The target is the DUF3939 domain-containing protein from Halobacillus salinus.

Target sequence: MWKRKKKSDNEKHTLEVRDLSKEDIQKAIHAFSEDKDSHVPLSVLIQDDLTLDYELLAPYLHAKPSEPFYMSKETYELFGNEGYELAKEIDTVQHAVDQYMKQTQEAPIIEDDPYKRINYYKLQRLGLLQEKPGRDYFLTDEEFLITYKQPK

Starting binder sequence: MNRKESRRAEIIAKIIRAIILYRIRKKAARENGGSPRQFRFLRRLFEDWIEILLKELEEVEEEQ

Modelled complex:
Amino acid sequence: MWKRKKKSDNEKHTLEVRDLSKEDIQKAIHAFSEDKDSHVPLSVLIQDDLTLDYELLAPYLHAKPSEPFYMSKETYELFGNEGYELAKEIDTVQHAVDQYMKQTQEAPIIEDDPYKRINYYKLQRLGLLQEKPGRDYFLTDEEFLITYKQPK
Amino acid sequence: MNRKESRRAEIIAKIIRAIILYRIRKKAARENGGSPRQFRFLRRLFEDWIEILLKELEEVEEEQ
Repeated sequence: MWKRKKKSDNEKHTLEVRDLSKEDIQKAIHAFSEDKDSHVPLSVLIQDDLTLDYELLAPYLHAKPSEPFYMSKETYELFGNEGYELAKEIDTVQHAVDQYMKQTQEAPIIEDDPYKRINYYKLQRLGLLQEKPGRDYFLTDEEFLITYKQPK
Repeated sequence: MNRKESRRAEIIAKIIRAIILYRIRKKAARENGGSPRQFRFLRRLFEDWIEILLKELEEVEEEQ
């Protein structure tokens, strides 16, 4: 209990609910990151249910959205209302890929595949992935980030 | 400079600033032993921001 007494007017802060776009939220996250130039863990923005902490974003957004948005914890991709399951799937696969590379020092990709598709069998053999996802994921050249968008 | 040209110049400046800041933030993270997740965040943050700016620039170019 850090403050037992609160200033009534200055402590009555309730975020307005507005119809916000994905771009509005992305702009606020960008502003938050610029202000928090220090070592604030970026994961603090993402709650256990993959929604964002709009109280932390309040200085930049001044509202919270009327519809939910979800962000993957491993890749920080922002999705609208119907993206929860995709964000969860991305987190599962990315985590498995990260652990595989940490344990083996090799990328879990299909051999000789020009698109670097993730080899789910390699992940399953090490117990890193329980179920195959219903889509292909590809390993990008940067930071071992995966994507569901076929690379060119 | 008219209003359209002023808006275009503003957006281009923001894009250039974003690219420079991304490189600075990446360098700082590297020097501080940043994790792969920190680099993924920086990449996503700046790619999304630049994409927003590019869409705004396209809208300005399409104005009459």

All structures and binding effects here are model predictions, not experimental findings.

The first variant changes the binder's R to A at position 25, F to L at 41 and D to A at 48. R25 hydrogen-bonds to target S33, F41 packs against target I29, S33, L42 and Y76, and D48 hydrogen-bonds to target Q26. Relative to the starting design, this variant is predicted to bind worse. It has no reliable pose, and any of the three smaller side chains could be responsible.

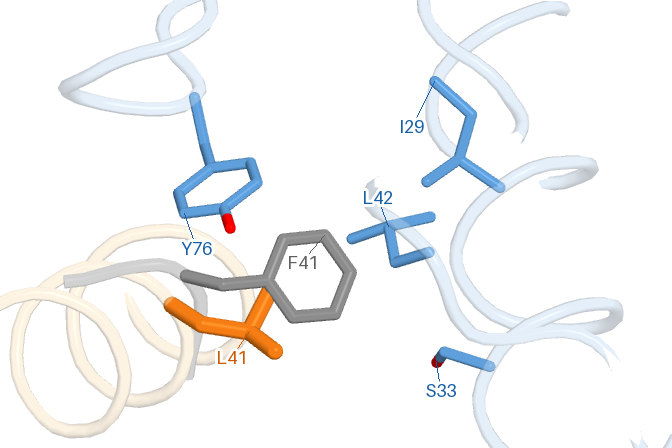
F to L at position 41 near target I29, S33, L42 and Y76, with the old side chain gray, the new one orange and target residues blue. The close-ups each come from a single predicted structure, whose polar contacts are dashed; the description keeps to bonds found in a majority of the models.

Next comes R to V at position 40. The arginine forms a salt bridge with target D98, hydrogen-bonds to the E143 backbone and packs against Q94 and L145. Predicted binding is on par with the starting design, which is retained. The binder shifts, and valine rests against target E142, E143 and L145, so new packing may offset the lost polar bonds.

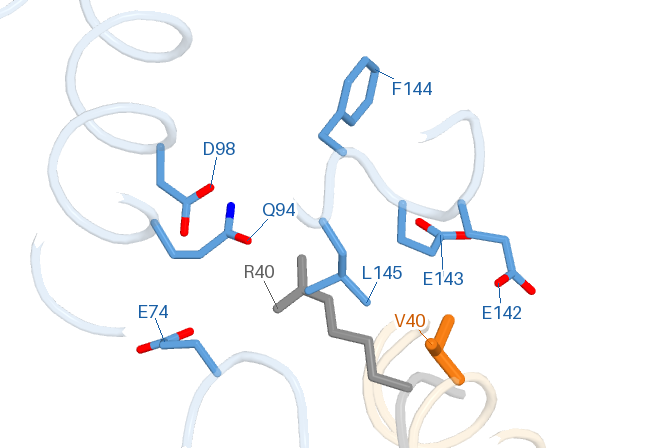
R to V at position 40, with target D98, E142, E143 and L145.

E to D at position 56 shortens a side chain that forms a salt bridge with target K27. The change leaves predicted binding about where it was and is not kept. Aspartate loses the bridge and sits near the like charge of target E23, suggesting that this salt bridge contributes little.

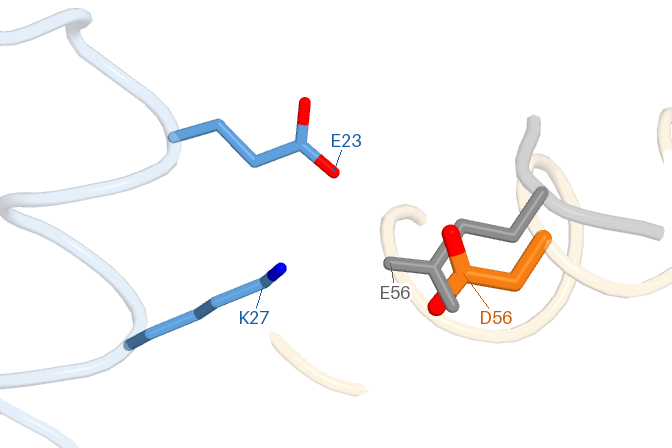
E to D at position 56, with target E23 and K27.

Three changes come together: P to T at position 36, R to F at 43 and R to K at 44. P36 grazes target E143, R43 pairs with target E142 and packs against L145, and R44 pairs with target E77 and packs against Y76. Following these changes, the binder is expected to bind far more weakly. No pose is dependable. Altering both arginines beside acidic partners is a plausible cause, though no change is isolated.

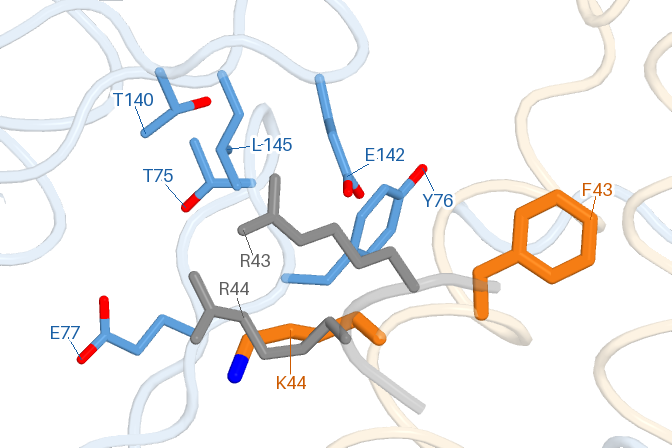
R to F at position 43 and R to K at 44, laid onto the earlier pose near target Y76, E77 and E142.

Another variant combines R to Y at position 25, D to L at 48 and W to Y at 49. The old residues touch target S33, Q26 and H30, respectively. Relative to the best design so far, still the starting one, it is predicted to bind far worse. The model cannot place it with confidence, so contacts do not reveal which change matters.

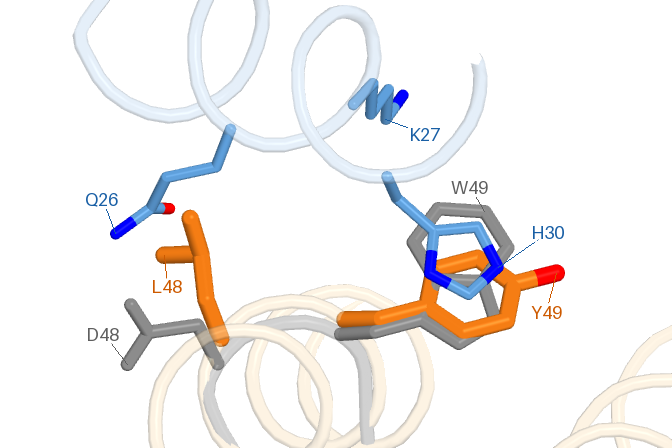
D to L at position 48 and W to Y at 49, laid onto the earlier pose near target Q26, K27 and H30.

I to Q at position 52 replaces a residue that packs against target E23 and K27. Predicted binding is weaker than that of the best design so far, and the pose becomes uncertain. Although both partners are charged, their side chains have nonpolar stems, which probably suit isoleucine better than a polar amide.

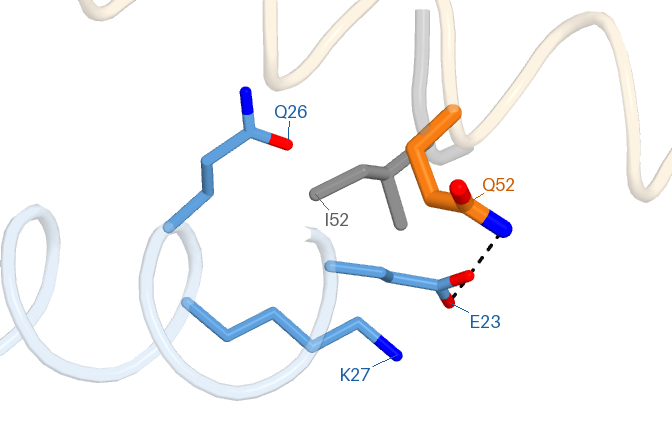
I to Q at position 52, with target E23, Q26 and K27.

D to T at position 48 swaps out the aspartate that hydrogen-bonds to and packs against target Q26. Placed in the best design so far, it leaves predicted binding about the same and is not adopted. Threonine keeps the packing without the hydrogen bond, so that bond and the negative charge both seem dispensable.

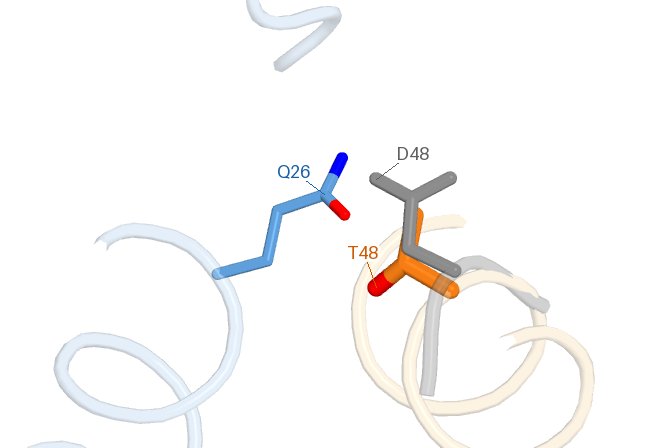
D to T at position 48, with target Q26.

The next variant has R to W at position 37, F to Y at 39 and W to T at 49. R37 bonds to target E74 and the K73 backbone, F39 packs against target E143, and W49 lies against target H30. With these changes, modelled binding is far weaker, and no trustworthy pose emerges. Losing the charge at 37 or the ring at 49 could matter, but the effects cannot be separated.

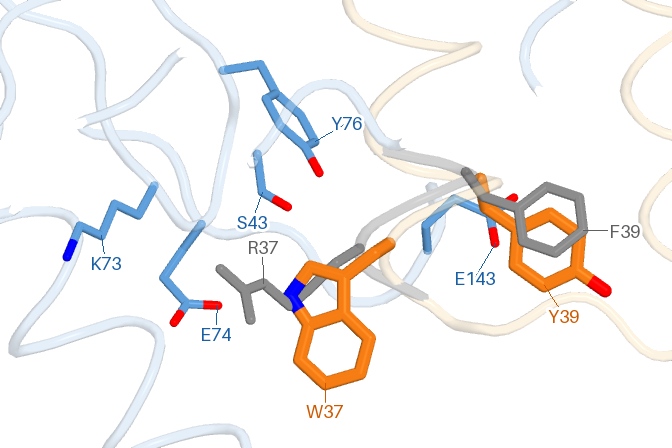
R to W at position 37 and F to Y at 39, near target K73, E74 and E143.

R to A at position 25 is now tried alone, in place of the arginine that hydrogen-bonds to target S33. Relative to the best design so far, it is expected to bind worse, with no settled pose. Alanine likely cannot reach the target from the binder's first helix. This change could by itself account for the first variant's result.

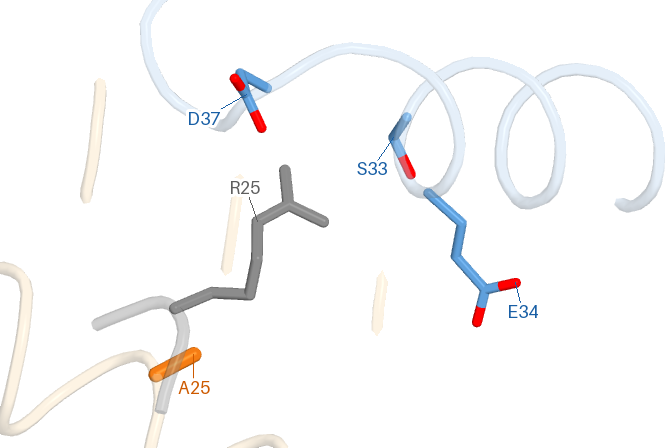
R to A at position 25, with target S33, E34 and D37.

Also on the first helix, R to W at position 17 replaces the salt-bridge partner of target E34. This variant's computed binding is weaker than that of the best design so far. Its placement is unclear, but a bulky, neutral ring is presumably a poor substitute for a positive charge beside glutamate.

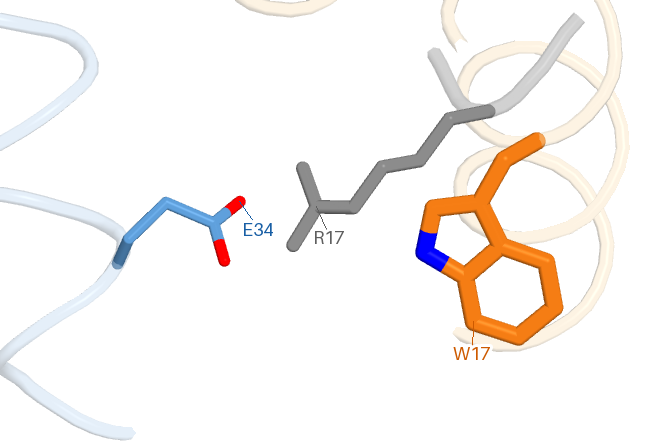
R to W at position 17, with target E34.

I to M at position 15 alters a residue with no consistent target contact. It shifts predicted binding favorably, and this variant becomes the best design so far. Methionine makes no steady contact either, and the only contact gained puts binder E56 near the like charge of target E23. The contacts do not explain the gain.

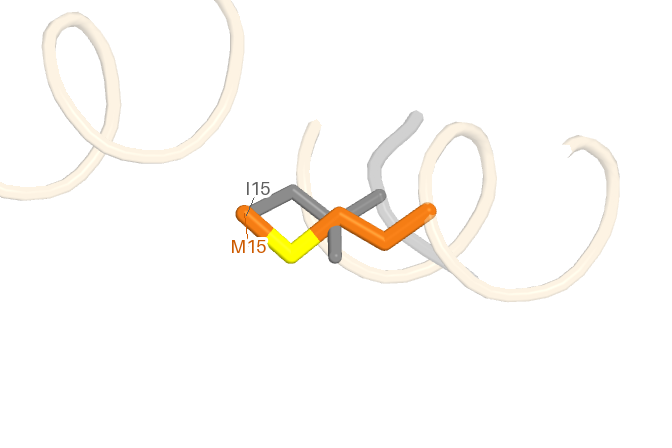
I to M at position 15, with no target residue close enough to draw.

With M15 in place, the next change is R to S at position 44. Here the arginine pairs with target E77, packs against Y76 and hydrogen-bonds to the T75 backbone. Following the change, the binder is predicted to bind far more weakly. Serine only brushes target Y76, apparently lacking the length and charge to hold this patch.

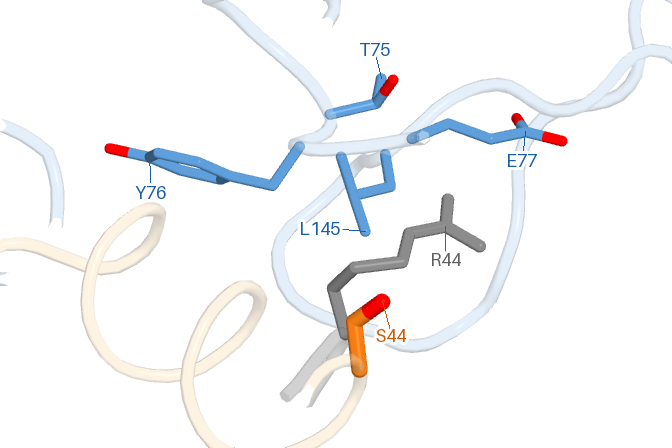
R to S at position 44, with target T75, Y76, E77 and L145.

One variant joins R to M at position 25, R to Q at 37 and L to Q at 45. R25 bonds to the target's S33 backbone, R37 to target K73 and E74, and L45 packs against target I29, H30 and S33. Relative to the best design so far, it is predicted to bind worse. M25 loses steady contact, Q37 trades the salt bridge with E74 for a hydrogen bond, and Q45 hardly meets leucine's former partners. Each loss may contribute.

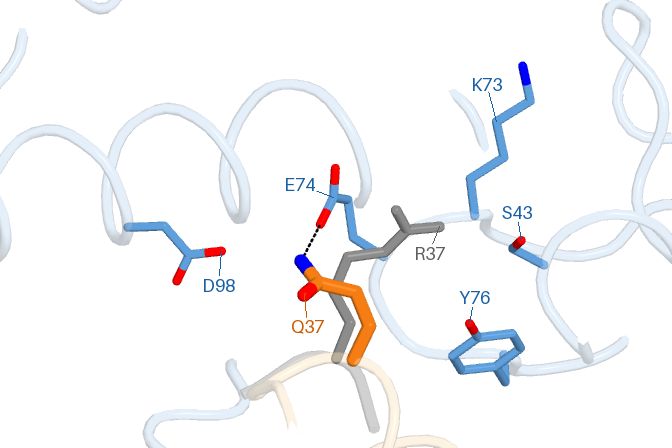
R to Q at position 37, with target K73, E74 and Y76.

R to Q at position 37 returns, with D to E at 48 and W to N at 49. R37 holds target K73 and E74, D48 bonds to target Q26, and W49 packs against and hydrogen-bonds to target H30. Predicted binding is far weaker than that of the best design so far, and the pose is unresolved. Losing the ring at 49 is again one possible cause among several.

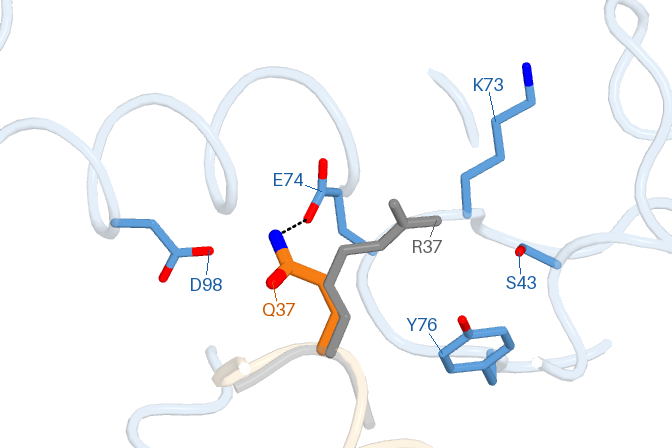
R to Q at position 37, near target K73, E74 and D98.

R to V at position 40 is tried again, now alongside M15. The arginine still touches target Q94, D98, E143 and L145. This time the change shifts predicted binding favorably and is carried forward. Valine packs against target E142 and L145 as the binder moves, bringing its L21 and R25 against target S33. A compact side chain may allow closer seating, though the earlier tie suggests that the benefit depends on the surrounding sequence.

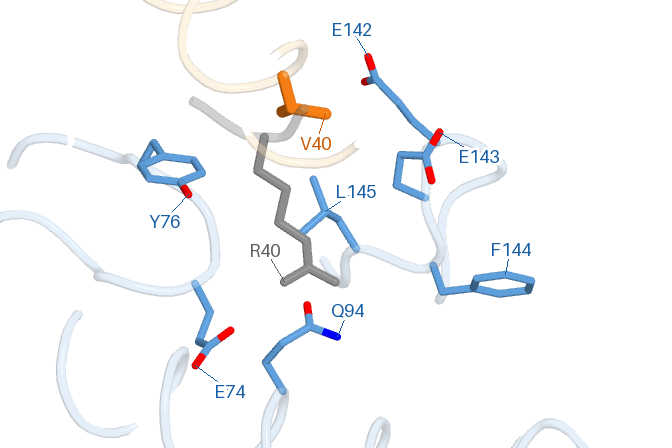
R to V at position 40, with target Q94, E142, E143 and L145.

The following variant makes I to L at position 12, L to K at 42 and W to Y at 49. I12 has no steady target contact, binder L42 only skims the target's own L42, and W49 packs against target K27 and H30, hydrogen-bonding to the latter. With these changes the binder is expected to bind more strongly, and all three are kept.

L12 stays out of contact, K42 hydrogen-bonds to target S33, and Y49 preserves the packing without the hydrogen bond. The pose shifts again, with binder R25 reaching the target's E34 backbone and F41 reaching target T75. Lysine's new bond may help, but the credit belongs to the set.

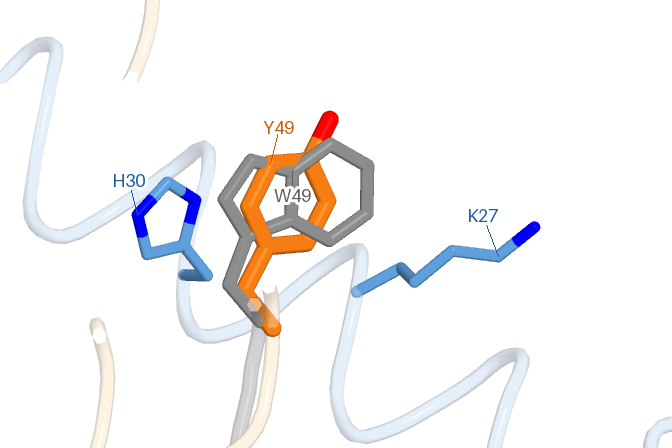
W to Y at position 49, with target K27 and H30.

R to N at position 44 replaces an arginine that, in the shifted pose, pairs with target E142. Relative to the best design so far, this variant is expected to bind worse. Asparagine makes no steady contact, and binder V40 loses its packing on E142. As with serine, a short neutral side chain seems unable to reach an acidic partner.

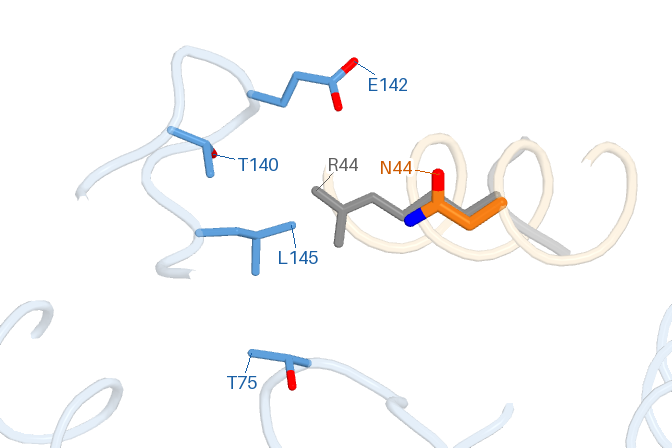
R to N at position 44, with target T75, T140, E142 and L145.

D to A at position 48 concerns a residue that now only grazes target Q26. Computed binding is on par with the best design so far, so aspartate stays. Alanine packs against Q26, supporting the inference from threonine that this position needs no charge.

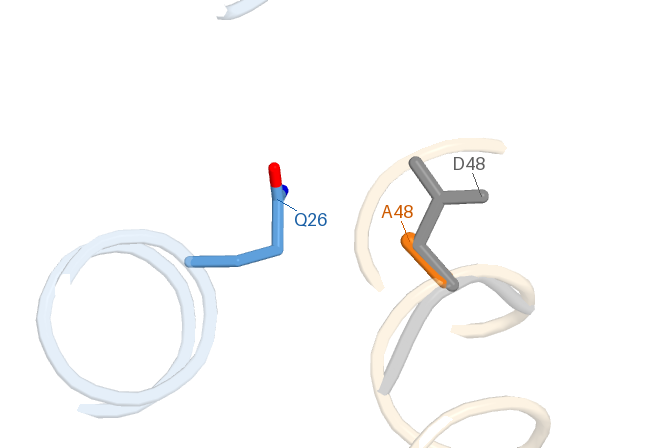
D to A at position 48, with target Q26.

Another variant brings A to T at position 9, R to N at 44 and I to V at 52. A9 has no steady target contact, R44 pairs with target E142, and I52 packs against target E23, Q26 and K27. Together the changes shift predicted binding unfavorably. T9 and N44 make no steady contact, and V52 loses Q26. The change at 44 is unfavorable alone, so the other two cannot be judged.

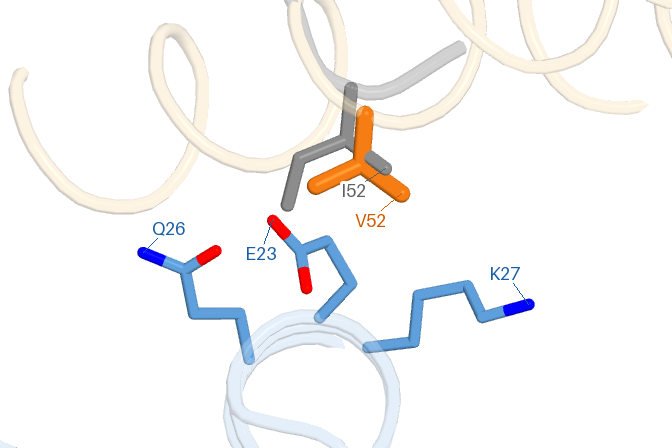
I to V at position 52, with target E23, Q26 and K27.

The overall best design carries L12, M15, V40, K42 and Y49. It has a confidently modelled interface and is predicted to bind far better than the starting design.

Final binder sequence: MNRKESRRAEILAKMIRAIILYRIRKKAARENGGSPRQFVFKRRLFEDYIEILLKELEEVEEEQ

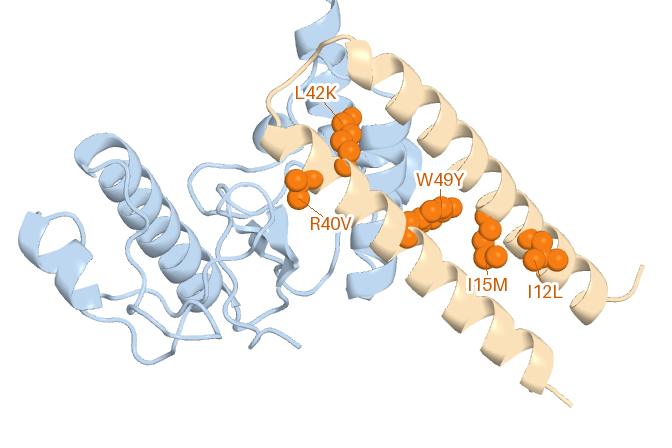
The final complex, with the target pale blue, the binder pale orange and side chains that differ from the start as orange spheres.

For this target, the predictions favor long, positively charged side chains facing its acidic residues. Single changes support arginine at binder positions 17 and 25, both beside target E34, and at 44, beside target E142. Binder R37 and R43 also pair with target D98 and E142, and K42 bonds to target S33, though none is tested alone.

The predictions also favor nonpolar packing along the binder's second helix: compact valine at 40 against target E142, E143 and L145, and isoleucine at 52 against the target's E23, Q26 and K27. With evidence only from combined changes, they retain F41 against target Y76 and L145, L45 against target I29 and L42, and an aromatic ring at 49 against target K27 and H30. Methionine at 15 is favored for reasons the contacts leave open, while positions 48 and 56 tolerate the single changes tried. The changes to avoid are short neutral residues at 25 or 44, tryptophan at 17 and polar glutamine at 52.